A nanobody against osmotically-inducible protein Y

How do you grip a surface made largely of lysines, small side chains and exposed backbone? That is the problem at this site on bacterial osmotically-inducible protein Y, where a helix lies beside a strand.

The target sequence is: MRTIYGFARLLAVLALFATFQGCTTTQSHESTGQYVDDSVITSKVKAAIVNDMALKGLQINVKTYQGVVQLSGFVNSAANASKAEELARGVQGVTEVHNDLIVKGQ

The starting nanobody is: EVQLVESGGGVVQPGGSLRLSCAASGFTVSDLVMYWYRQAAGIERELIASIFTDGDTQYVDSVKGRFTISRDNSENTMYLQMNSLRAEDTGLYYCAAGEPDDDDTVLDEDDFYWGQGTLVTVSS

Backbone model:
């Protein structure tokens, strides 16, 4: 029930990773970022957030596309925004974190 | 039909050990993310351990180094080895399973499969 989302966006990320060093089999296969791998990364990031005492009650959205994790939503401090990013970066398979969290003024 | 059945709970002294089992049917334990949750009296259920489809594990800080989540694909069973038990570990322990993919803000626990729970009491 959740697979429709990934279909439309494979094209943009494949262009970013068209070349690999080492083996010359640079081919644009679905490659480095199958849906299963991104789903596992998302699950690990979400679980890491829930396991963190400072973050577990916050409304943080996590999306992963070919190893790039986007964080969005609201946090209550800049320190917690940075902590969420650090947790996401610590998950195996994450190549980049886009931290779009908004720190509420309260 | 998916079912999760916990076993192994009981009464144990502080410093003791227990191993909980979660026998799964209706799916293969390596195809879903599997979890252990704990619920102490008067407190909401809390996630304490996760094992992901690739075998990686995560733990809440309060159990890290004492509890080990694992699975045995040949028995289609997940385990929680609990060592160095403390009184604050007393509670009802649930296993759960869910799909890896999710765009929600938190783990989508309403879509998980849940067991009935097994009681662990750590007391003298």
């Amino acid at each position: 029930m959740r697979t429709i989302y990934g279909f439309a966006r494979l094209l943009a990320v494949l262009a970013l990773f068209a070349t690999f060093q080492g083996c010359t089999t640079t081919q644009s296969h679905e490659s480095t970022g199958q849906y299963v791998d991104d789903s596992v990364i998302t699950s690990k990031v979400k679980a890491a957030i829930v396991n963190d005492m400072a973050l577990k009650g916050l409304q943080i959205n996590v999306k992963t596309y070919q190893g790039v994790v986007q964080l969005s939503g609201f946090v209550n401090s800049a320190a917690n925004a940075s902590k969420a990013e650090e947790l996401a970066r610590g998950v195996q398979g994450v190549t980049e974190v886009h931290n779009d969290l908004i720190v509420k003024g309260q | 039909e998916v079912q999760l059945v916990e076993s192994g709970g009981g009464v144990v002294q502080p410093g003791g050990s227990l191993r909980l089992s979660c026998a799964a049917s209706g799916f293969t334990v390596s195809d879903l993310v599997m979890y252990w949750y704990r619920q102490a009296a008067g407190i909401e259920r809390e996630l304490i351990a996760s094992i992901f489809t690739d075998g990686d594990t995560q733990y809440v800080d309060s159990v890290k180094g004492r509890f080990t989540i694992s699975r045995d694909n040949s028995e289609n069973t997940m385990y929680l080895q609990m060592n160095s038990l403390r009184a604050e570990d007393t509670g009802l322990y649930y296993c759960a399973a869910g799909e890896p993919d999710d765009d929600d803000t938190v783990l989508d626990e309403d879509d998980f499969y849940w067991g009935q729970g097994t009681l662990v009491t750590v007391s003298s």

A structure prediction model supplies every structure and binding outcome here; nothing is measured experimentally. Numbering is sequential along each chain, without an antibody scheme. Each step alters the running best, initially the starting nanobody.

We begin with F52L in CDR2, where the binder's phenylalanine rests against S43, K44 and A47 of the target helix. The replacement is predicted to be severely damaging. No reliable pose emerges, perhaps because leucine cannot reproduce the ring's flat surface.

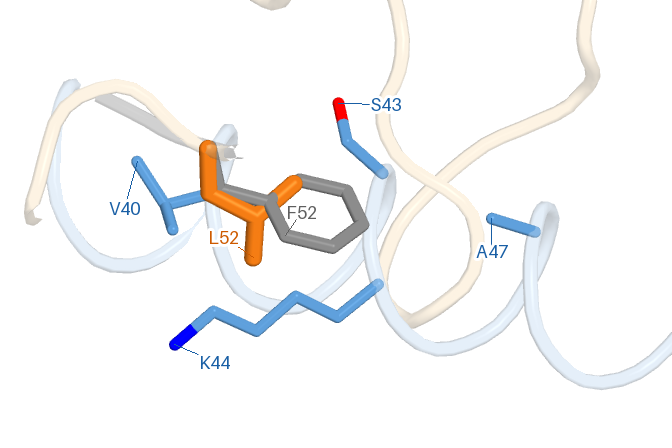
F52L overlaid on the earlier pose near target S43, K44 and A47, with the old side chain gray, the new orange and target residues blue. Each close-up shows one of several predicted models, with close polar atoms joined by dashes; a bond that most other predictions lack is treated as absent in the text.

D101S shortens a CDR3 aspartate touching target S39. It is predicted to be tolerated, without gain, so we keep aspartate. Serine hydrogen-bonds to the target's S43 backbone, but binder P100 loses that bond and D102 loses its links to target K46, possibly cancelling any benefit.

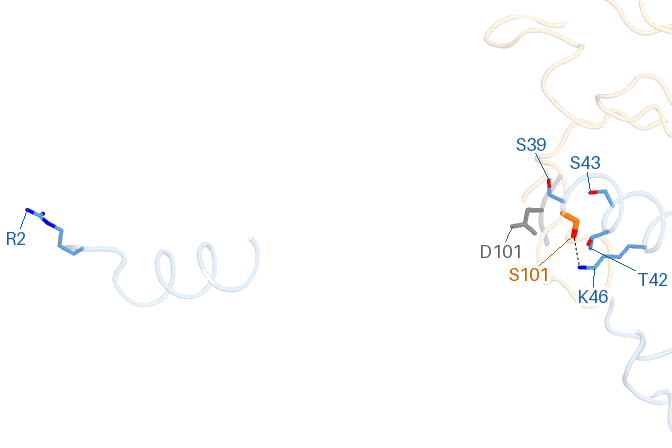
D101S beside target S39, S43 and K46.

T105Y enlarges a CDR3 threonine lying against target Q59, I60 and N61. This is predicted to be tolerated, leaving the running best unchanged. Tyrosine packs against Q59 alone, suggesting that the threonine's exact fit is dispensable.

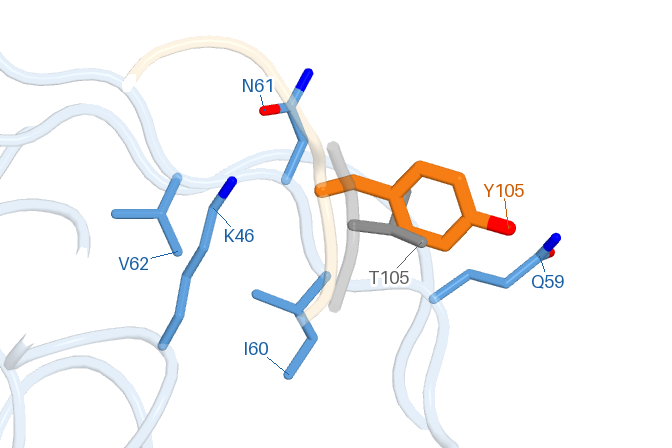
T105Y beside target Q59, I60 and N61.

F52I puts a branched side chain where the ring covers target S43, K44 and A47. It is predicted to be very damaging. The complex cannot be placed confidently, so hydrophobicity alone seems insufficient.

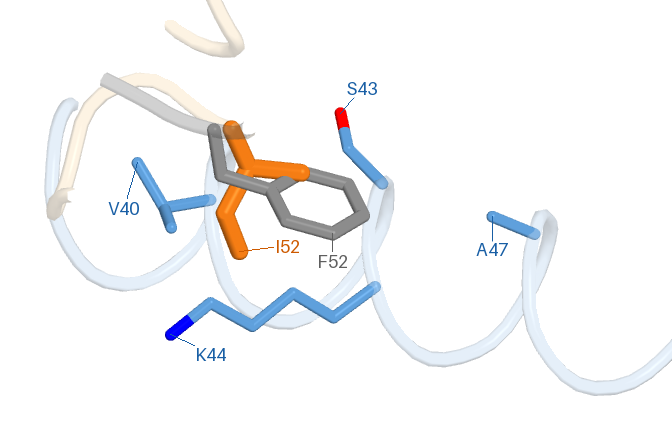
F52I overlaid on the earlier pose near target S43, K44 and A47.

Now consider Q58L. This CDR2 glutamine hydrogen-bonds to the target backbone at K44 and A48 and rests against A48. Leucine is predicted to be tolerated, though it is not adopted. It packs against A47 and A48 while some CDR3 contacts rearrange. Covering these alanines may repay the lost hydrogen bonds.

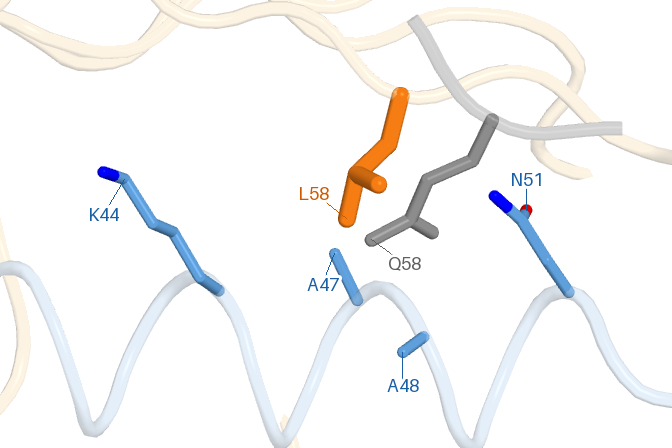
Q58L beside target K44, A47 and A48.

V106E adds charge to a CDR3 position grazing target K46, L58 and I60. It is predicted to be tolerated, and valine stays. Glutamate also brushes Q59 and N61 but forms no salt bridge with K46, which may explain why it adds nothing.

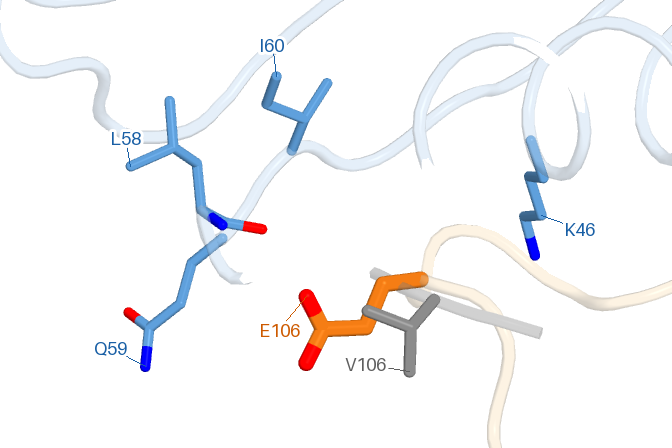
V106E near target K46, L58, Q59 and I60.

V33Y and P100F come together. In CDR1, V33 skims target S43, while CDR3's P100 touches S39 and hydrogen-bonds to the S43 backbone. The pair is predicted to be damaging, with no dependable pose. The rings may crowd the helix, but we cannot separate their effects.

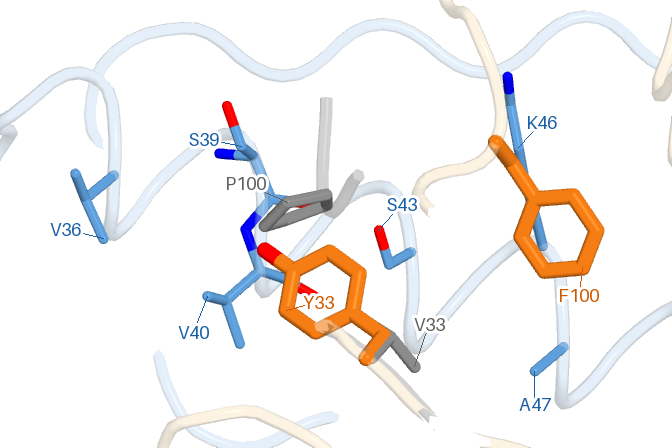
V33Y and P100F overlaid on the earlier pose near target S39, V40 and S43.

Q58Y substitutes a ring for the amide bonded to the target backbone at K44 and A48. This is predicted to be strongly damaging, leaving the pose uncertain. Since leucine is accepted, bulk is a likelier cause than lost hydrogen bonds.

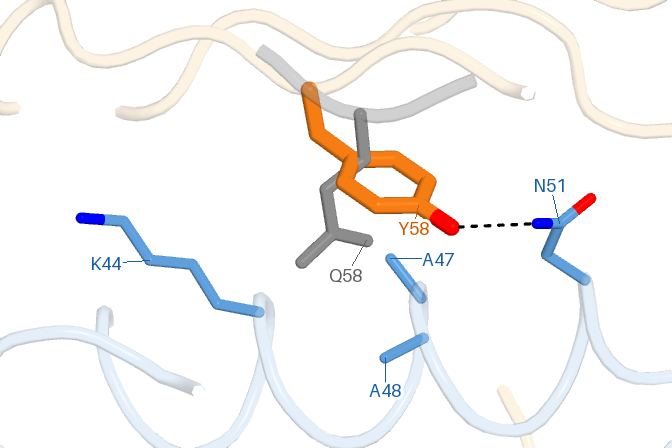
Q58Y near target K44, A47, A48 and N51.

D102P removes a CDR3 aspartate that holds target K46 through a salt bridge and a backbone hydrogen bond. It is predicted to be advantageous and becomes the running best. Proline packs against target D38 and S39, with a backbone hydrogen bond to T42 and a main-chain pairing with T64. Binder D104 takes over the K46 salt bridge and pairs its backbone with target V62, while P100 and D101 each lose a contact with the helix. Proline restricts backbone rotation, so it plausibly favors a loop shape that lies along the strand.

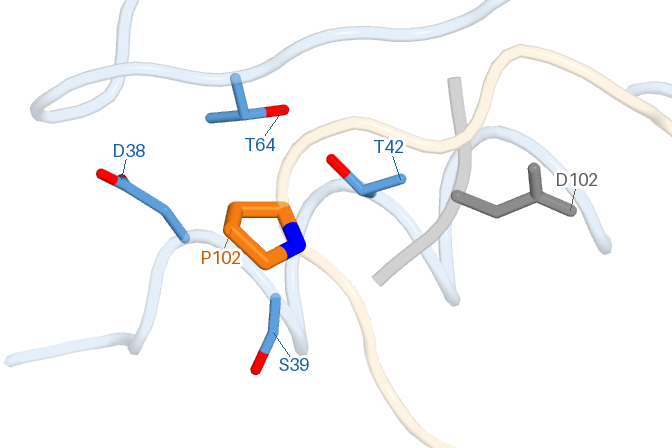
D102P near target D38, S39, T42 and T64, with the old binder overlaid on the new pose.

On that background come S50V and Q58Y. Binder S50 lightly contacts target A47, and Q58 bonds to the K44 and A48 backbone. The combination is predicted to be highly damaging. Valine still only grazes A47, while tyrosine packs against A47, A48 and N51 and hydrogen-bonds to N51. Those contacts do not explain the loss, although the earlier result casts suspicion on tyrosine.

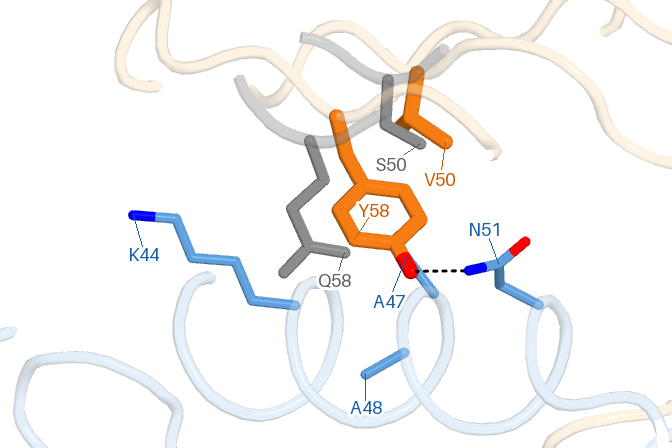
S50V and Q58Y beside target A47, A48 and N51.

F52W and P100L enlarge both the ring over target S43, K44 and A47 and the residue against S39. Together they are predicted to be severely damaging. No trustworthy pose results; tryptophan may be too large, but leucine could also be responsible.

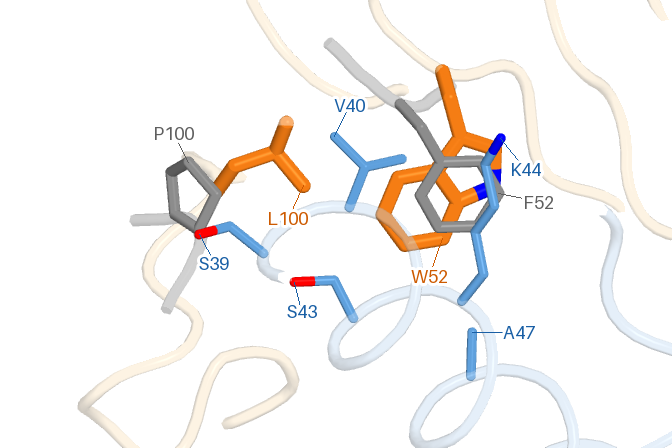
F52W and P100L near target S39, S43, K44 and A47.

F52S offers a small hydroxyl in place of the ring on target S43, K44 and A47. Serine is predicted to be very damaging. The pose is unresolved, and the likely cost is lost nonpolar coverage of the helix.

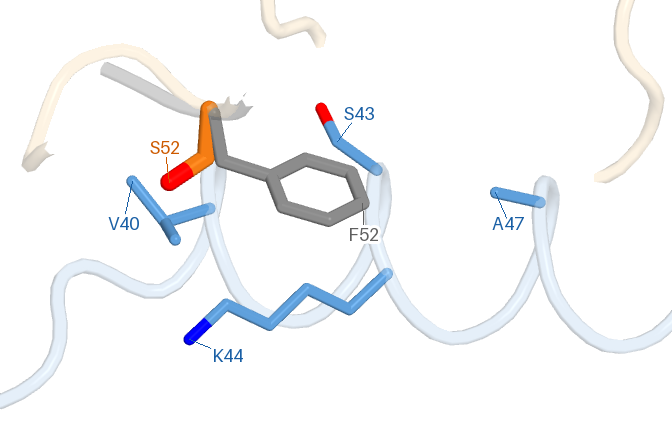
F52S overlaid on the earlier pose near target S43, K44 and A47.

With F52P, proline replaces the same ring against the same target patch. It too is predicted to be strongly damaging, without a credible pose. Proline has little reach and may also distort CDR2.

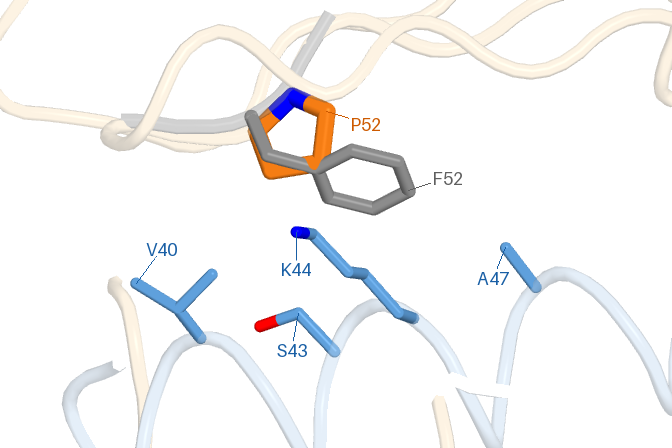
F52P overlaid on the earlier pose near target S43, K44 and A47.

Q58E keeps the shape of the glutamine bonded to target K44 and A48 but makes it an acid. The replacement is predicted to be damaging. Glutamate merely brushes target N51. It cannot donate hydrogen bonds to backbone carbonyls and, unlike leucine, probably offers little nonpolar packing in return.

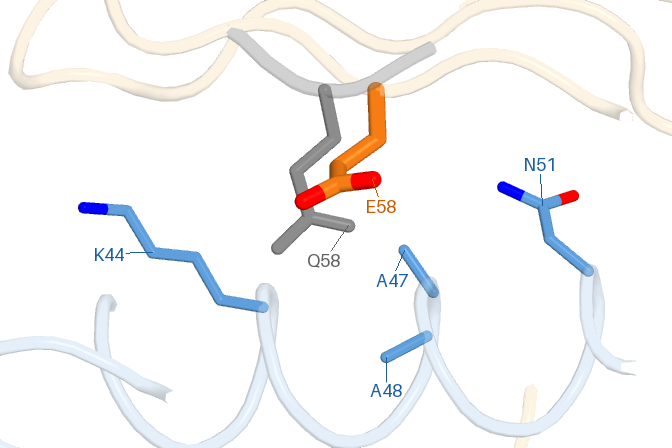
Q58E near target K44, A48 and N51.

F52R brings a positive charge to where phenylalanine meets target S43, K44 and A47. This is predicted to be highly damaging, and no reliable complex appears. Repulsion from K44 may compound the loss of the ring.

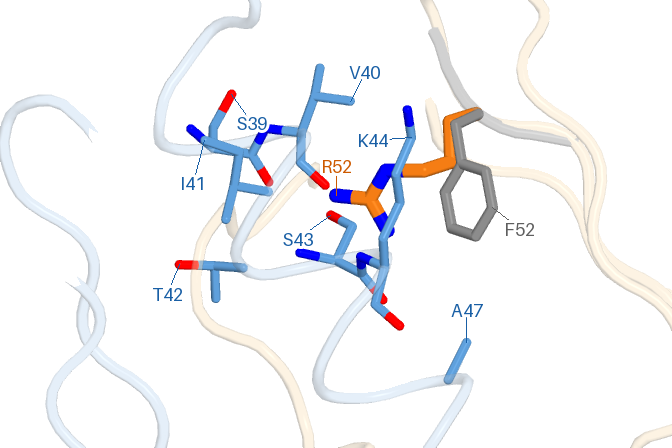
F52R overlaid on the earlier pose near target S43, K44 and A47.

F112Y adds a hydroxyl to a CDR3 ring with no persistent target contact. It is predicted to be advantageous and joins D102P in the running best. Tyrosine makes no lasting contact either, and binder T105 stops packing against target N61, so the contacts leave this gain unexplained.

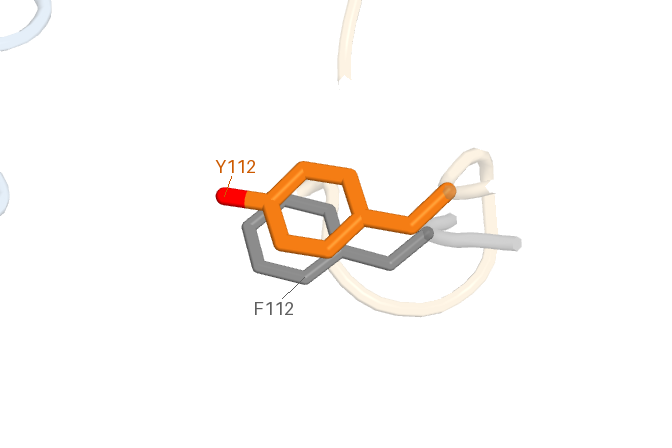
F112Y, with no target residue near enough to draw.

D103E and L107G both alter CDR3, where D103 lies against target K63 and L107 now only skims K46. The pair is predicted to be advantageous and is carried forward. Glutamate stays against K63, and glycine grazes target L58 and Q59. Binder L47, D54 and T105 gain packing against target N51, V40 and Q59 respectively, while Q58 and P100 lose some. A longer acid may suit the lysine, or glycine may let the loop settle; neither is tested alone.

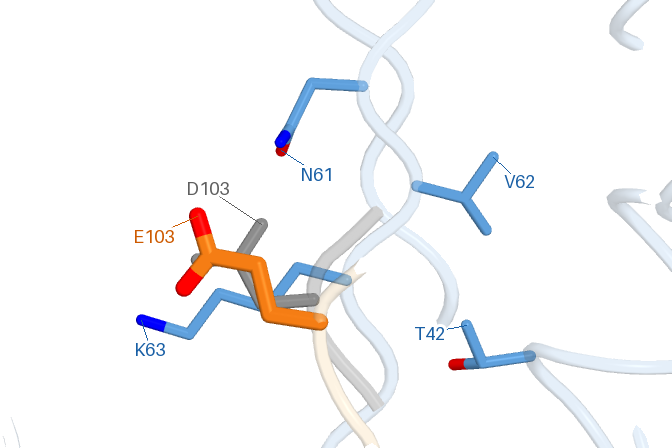
D103E near target N61, V62 and K63, with the old binder overlaid on the new pose.

The overall best carries D102P, D103E, L107G and F112Y, and is predicted to be far better than the start.

Its sequence is: EVQLVESGGGVVQPGGSLRLSCAASGFTVSDLVMYWYRQAAGIERELIASIFTDGDTQYVDSVKGRFTISRDNSENTMYLQMNSLRAEDTGLYYCAAGEPDPEDTVGDEDDYYWGQGTLVTVSS

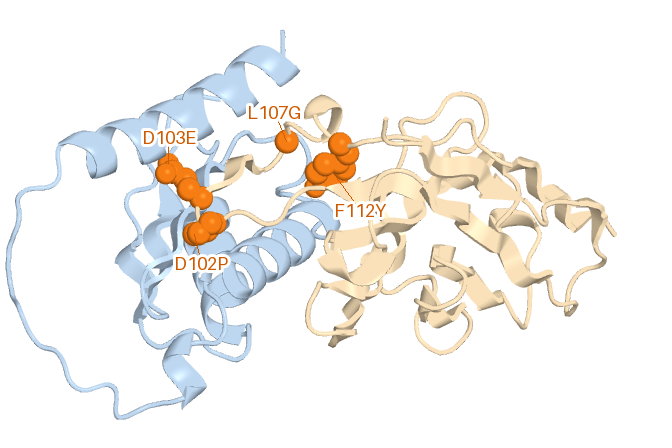
The final complex, with the target pale blue, the binder pale orange and the replaced side chains as orange spheres.

So what does this target want? Along its helix, the predictions favor phenylalanine at binder position 52, with D54 and D56 forming salt bridges to target K44 and framework L47 covering A47, V50 and N51. Binder position 58 suits a neutral, medium-sized residue, either glutamine for hydrogen bonding or leucine for packing.

Along the strand, they favor a CDR3 whose P102, D104 and V106 pair backbone to backbone with target T64, V62 and I60, accompanied by E103 and G107 together. Target K46 meets the acid of D104 and, in the final model, a hydrogen bond from Y112. Binder positions 101, 105 and 106 look more forgiving, at least in the starting loop.

The predictions argue against replacing F52, placing tyrosine or glutamate at 58, and adding rings at 33 and 100 together.